Target, the anti-sigma factor antagonist of Xylanibacillus composti: MKQVKFQVRTEETEQKITIVAEGELDLSTAPKLTEVIGQSVGRTDKLLEMDLGALQYIDSTGLGVMISMLKERDRLNAGVAISNIPPKIKRLFDITGVSRFLGGSRQ

Starting binder, a nanobody (VHH): QVQLVETGGGLVQAGGSLRLSCAASGNISGLEVMGWFRQAPGKQRELVAAILKNGVTNYADSVKGRFTISRDNTKGSVYLQMNSLKPEDTAVYYCAAMRLGRLEDDYPYWGRGTQVTVSS

The two are predicted to dock like this:
Amino acid sequence: MKQVKFQVRTEETEQKITIVAEGELDLSTAPKLTEVIGQSVGRTDKLLEMDLGALQYIDSTGLGVMISMLKERDRLNAGVAISNIPPKIKRLFDITGVSRFLGGSRQ
Amino acid sequence: QVQLVETGGGLVQAGGSLRLSCAASGNISGLEVMGWFRQAPGKQRELVAAILKNGVTNYADSVKGRFTISRDNTKGSVYLQMNSLKPEDTAVYYCAAMRLGRLEDDYPYWGRGTQVTVSS
């Protein structure tokens, strides 16, 4: 897969807001994702979904932003999902113990 | 290639304390996630605590307030301070670490474990 500059965009339907993250998520690019999450995280009337299908790179700053989003949606008792999750990210969620915030898909 | 070696396990009476250490050696660059797991006989291995390089932590509910995870990023070491130990904390404790970075398929590294036994 070719290297892609970090891009983030949102798509909205009546049922959900989808944040699509592409490229390399690290200390220098995490603020863009944080800003977009901040615009959407309080929208408790809709499911908040993050699509990671085009993500190529993540560091602890980027992972921390995702964990913060998951915790905030849980605090608000609002729906959250992650789609197209790379196997490595799934294992990272398991080893950090935050898979439980994904709506109990692992019951 | 990374090797993880746990130390600090042992026998302790209920109410006591132990401090576990995990030393990472080999190519430790990029070990952004580290943590402790435990497995009691006949039970599945479970998370105890995890810590990211930037200091973000997560704890199992059963150990919150009693256990503290910390790390030394320059040595690649992770520690677990265990206070107010209970017999149900008896288990083999495993150190784990995982790289971040490129999202190619990759797996955690595991230590061989250290036994913690809490007698009543």

The site comprised a helical face of the target, including S60, L63, K88, R91, L92, I95 and T96, and neighbouring loops bearing E24 and L55 to D59. The binder's CDR3 ran along the loops and onto the helices, which CDR1, CDR2 and the framework also touched. Numbering is sequential along each chain and follows no antibody scheme. All structures and binding effects described here were computed rather than measured. Each step edited the parent sequence, the best binder up to that point.

In step 1, predicted binding after E32D/R99K/L103F was worse than that of the parent sequence. The binder's shorter D32 lost the hydrogen bond to target S60, while K99 kept the backbone bond to target K88. F103 touched more of the target than leucine had but gave up a backbone hydrogen bond with target Q56. The added surface apparently did not repay the lost bonds.

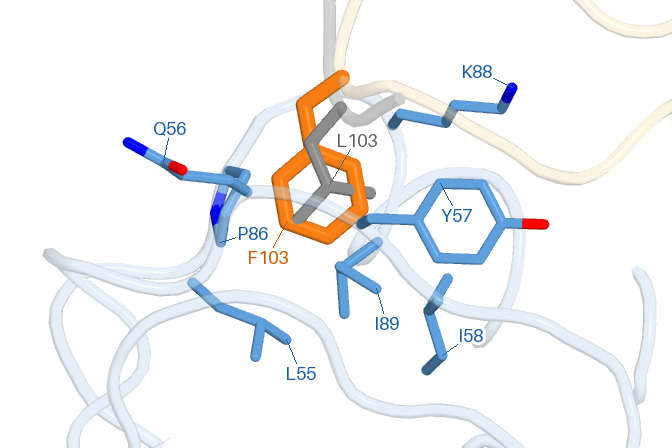
L103F near target Q56, P86 and I89, with the old side chain gray, the new one orange and target residues blue. The close-ups each come from a single predicted structure, whose polar contacts are dashed; the text goes by what most predictions agree on, which may be fewer bonds.

In step 2, the L52F/R102K variant lost predicted affinity. Binder F52 extended its contacts from target L63 to I67 and T96. K102, although still positive, retained neither arginine's salt bridge to target E24 nor its contact with target Y57, which suggested that charge alone was insufficient there.

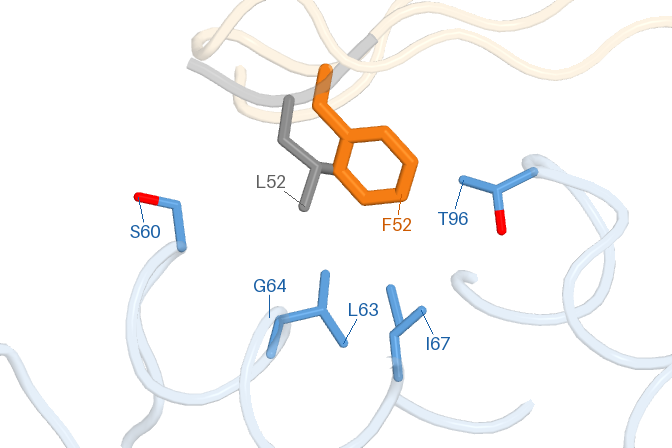
L52F beside target L63, I67 and T96.

In step 3, L103D/P108W produced a loss in modelled binding. Binder L103 had rested against target L55, Q56, P86 and I89, whereas D103 made no lasting contact, as might be expected of a carboxylate at a largely nonpolar patch. W108 kept proline's contact with target I95 and added R91.

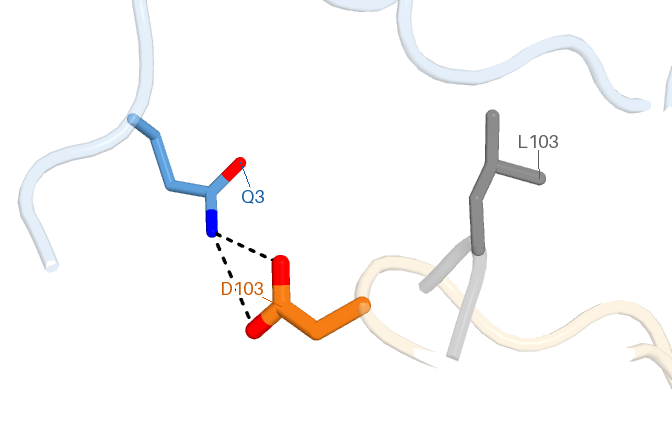
L103D with target Q3, the old binder overlaid on the new pose.

In step 4, N58R/R102V/D106L sharply worsened predicted binding, and the variant could not be placed reliably on the target. Binder N58 had hydrogen-bonded to the backbone of target T96 and G97, while R102 and D106 had formed salt bridges with target E24 and K88. Valine and leucine could supply neither bridge, a plausible part of the loss.

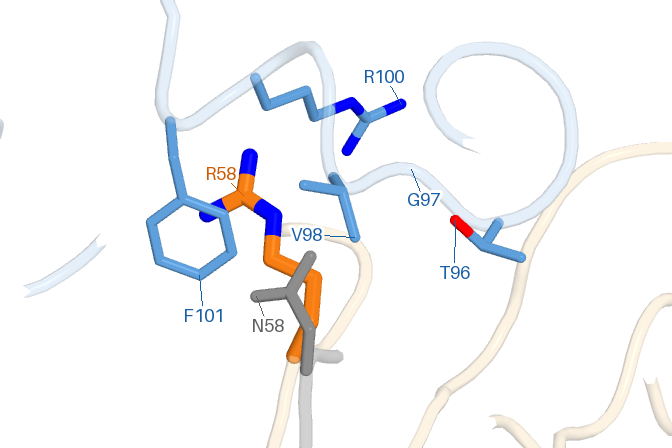
N58R near target T96, G97 and R100.

In step 5, the K53L/L100I/R102Y variant was predicted to bind better. Binder Y102 replaced the salt bridge to target E24 with a hydrogen bond and still lay against target Y57, so an aromatic ring with a hydroxyl seemed able to fill both of arginine's roles. I100 kept leucine's contacts except target L63, and position 53 remained peripheral. No edit could be credited alone, and the variant became the parent sequence.

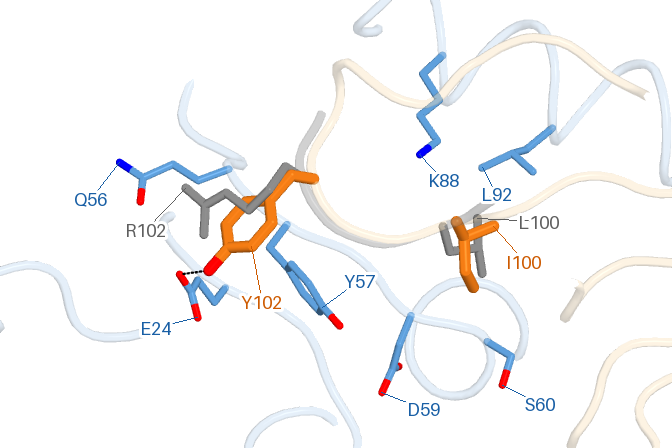
L100I and R102Y among target E24, Y57, D59 and L92.

In step 6, computed binding after E32Y/L52W/D106Y was far weaker than that of the parent sequence, with no dependable pose. Binder E32 had hydrogen-bonded to target S60, L52 had lain against target S60, L63 and I67, and D106 against target K88. The large aromatic replacements may have crowded these positions.

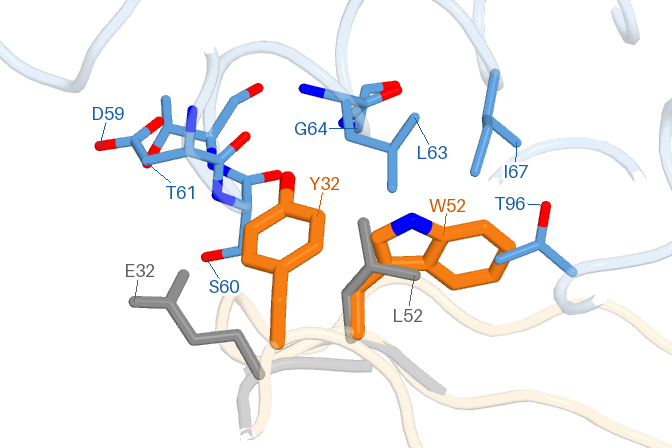
L52W and E32Y near target S60, L63 and I67, the variant overlaid on the earlier design's pose.

In step 7, the I100L/E104D/Y107A variant gained predicted affinity. The restored binder L100 regained target L63, and D104 formed a salt bridge with target K88, which glutamate had only grazed. Binder Y107 no longer held a stable contact in the parent sequence, so its removal probably cost little. All three edits were carried forward.

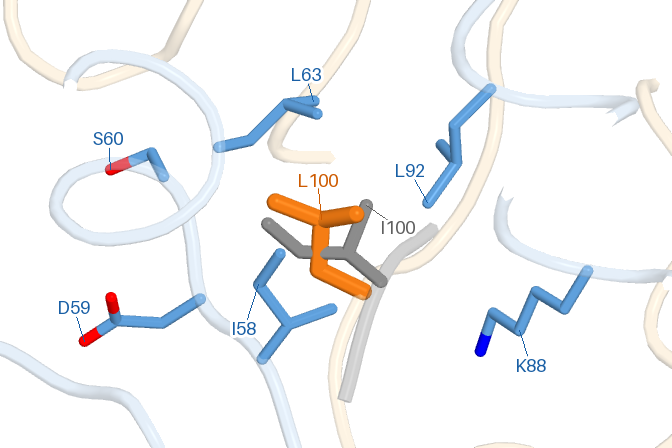
I100L among target I58, D59, S60, L63 and L92.

In step 8, L100F/P108A produced a large loss in modelled binding. Binder F100 kept all of leucine's partners, but A108 gave up proline's contact with target I95, and binder E32 loosened its hold on target S60. The bulkier ring may have shifted the binder, although its effect could not be separated from that of losing the proline.

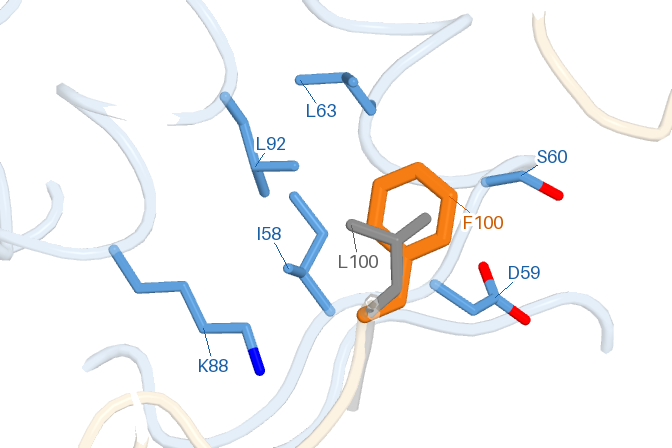
L100F among target I58, S60, L63 and L92.

In step 9, N58Q/G101Y greatly worsened predicted binding and left the pose unresolved. Binder N58 had bonded to target K71 and the T96 backbone, and G101 had paired backbone to backbone with target I58. A longer amide or a ring in place of glycine may have strained these close contacts.

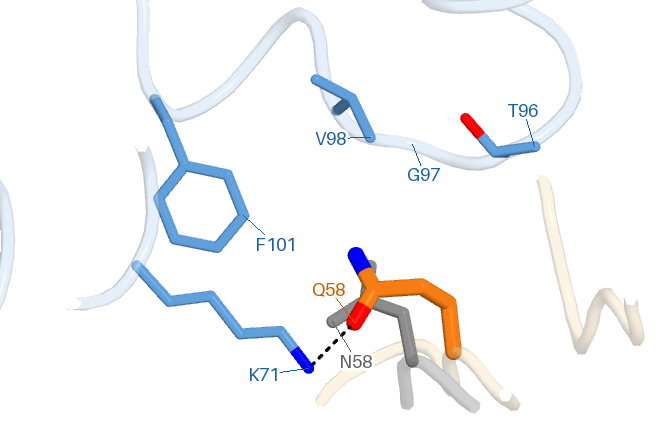
N58Q near target K71, T96 and G97.

In step 10, the L52M/N58S/L100N variant was predicted to bind far worse, and no trustworthy complex emerged. Binder L52 and L100 had both touched target L63. Asparagine was probably a poor match for the nonpolar surface of target L63 and L92, and serine may have been too short for the bonds made by binder N58.

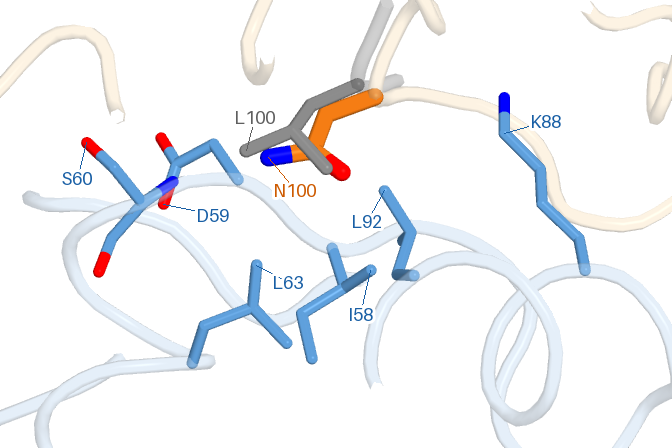
L100N near target I58, L63 and L92.

In step 11, computed binding after G101R/Y102N/D104S fell far below that of the parent sequence, and the binder's placement was uncertain. The edited residues had engaged target I58, E24, Y57 and K88. Losing the tyrosine ring and the aspartate's charge, while adding a positive charge near target K88, could have undermined this stretch of CDR3.

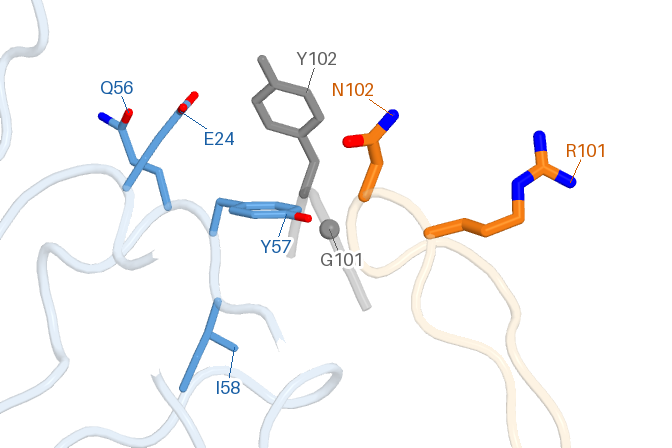
Y102N and G101R near target E24, Y57 and I58.

In step 12, the A50S/T57H/P108K variant lost much of its predicted affinity. Binder S50 exchanged alanine's contact with target T96 for a hydrogen bond to the target I95 backbone, and H57 lost the backbone bond to target K71. K108 still touched target I95, but binder E32 lost its side-chain bond to target S60, suggesting a less favourable seating overall.

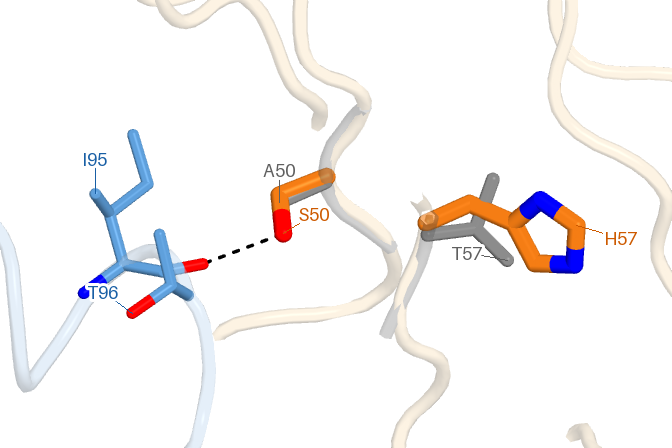
A50S and T57H with target I95 and T96, the old binder overlaid on the new pose.

In step 13, L53Y/A97Y/L100Q produced a large loss in modelled binding, without a credible pose. Binder L53 and A97 had only brushed the target, so earlier contacts said little about the tyrosines. Q100, like asparagine before it, put a polar amide where leucine had met target L63 and L92, and may have been similarly unsuitable.

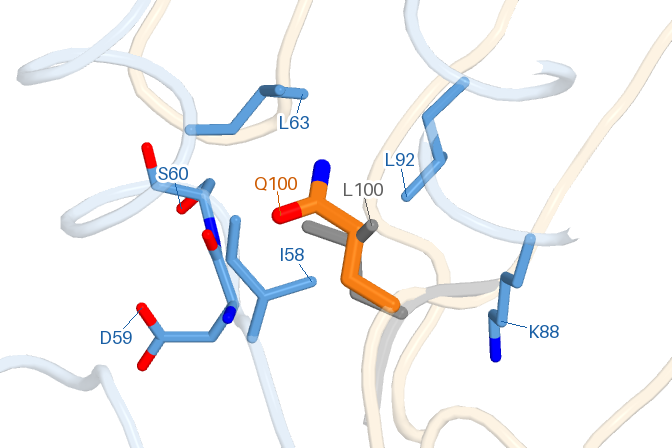
L100Q near target S60, L63 and L92.

In step 14, M98Y/G101Y markedly worsened predicted binding. Binder Y98 added hydrogen bonds to target K88 and R91 but lost methionine's contact with target I95. Y101 preserved the backbone pairing with target I58 and touched target Y57. Binder T57 and N58 lost their bonds to target K71, so accommodating the rings may have displaced CDR2.

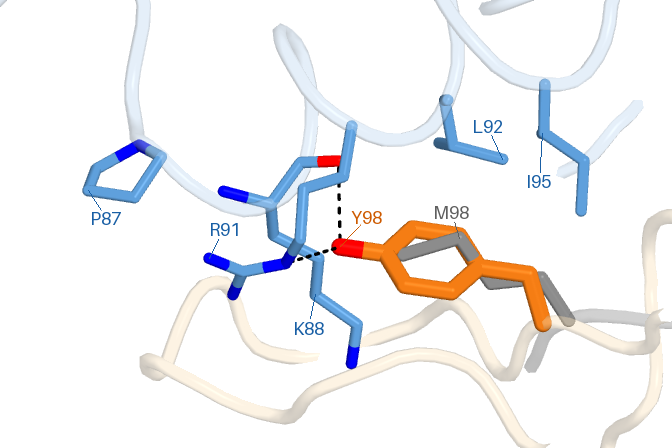
M98Y among target K88, R91, L92 and I95.

In step 15, the L53Q/D106Q/A107D variant was predicted to bind far worse. Binder Q53 lost a marginal contact with target S60, Q106 kept the backbone bond to target R91, and D107 gained a salt bridge to that arginine. Binder N58 lost its bond to target K71, but the contacts did not explain so large a decline.

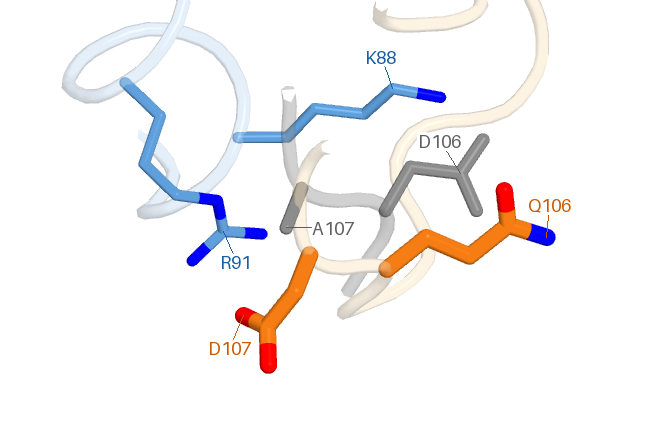
D106Q and A107D near target K88 and R91.

In step 16, predicted binding after A96V/L100V was better than that of the parent sequence. Binder V96 met target I95 as alanine had, and binder V33 now joined it. V100 retained only target D59 among leucine's partners. Fuller nonpolar cover of target I95 may have outweighed that loss, although neither edit was tested alone. Both were kept.

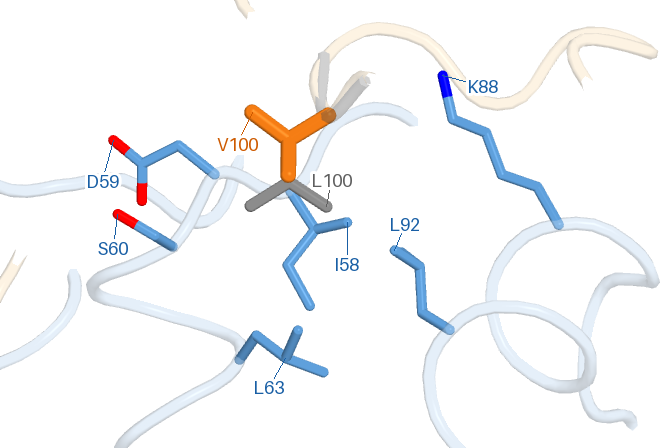
L100V near target D59, L63 and L92.

The best design carried K53L/A96V/L100V/R102Y/E104D/Y107A and was predicted to bind far better than the starting binder, with a confidently modelled interface.

Final sequence: QVQLVETGGGLVQAGGSLRLSCAASGNISGLEVMGWFRQAPGKQRELVAAILLNGVTNYADSVKGRFTISRDNTKGSVYLQMNSLKPEDTAVYYCVAMRVGYLDDDAPYWGRGTQVTVSS

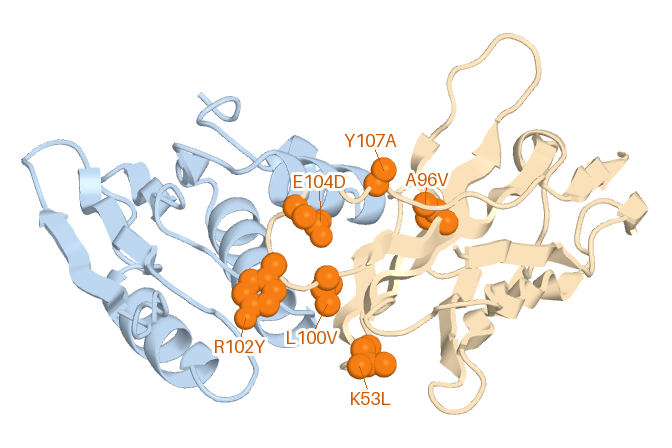
The final complex, with the target pale blue, the binder pale orange and side chains that differ from the start as orange spheres.

Because edits always came in groups, the preferences at individual positions remained inferences. The predictions favoured nonpolar cover of target L92, I95 and T96 by binder V33, F37, L47, A50, V96, M98 and P108, with binder L52 against target L63. Along the target's loops, they favoured an aliphatic residue at binder position 100, glycine at 101, tyrosine at 102 to engage target E24 and Y57, and leucine at 103 to cover target L55, P86 and I89 while pairing with the Q56 backbone. The favoured polar anchors were binder E32 at target S60, T57 and N58 at target K71, and D104 and D106 beside target K88 and R91.

The predictions disfavoured variants with amides or phenylalanine at binder position 100, aspartate or phenylalanine at 103, large side chains at 101, aromatic rings at 52 or 98, or replacements of E32, N58, D106 or P108. Added contacts, even a new salt bridge, did not by themselves signal better predicted binding.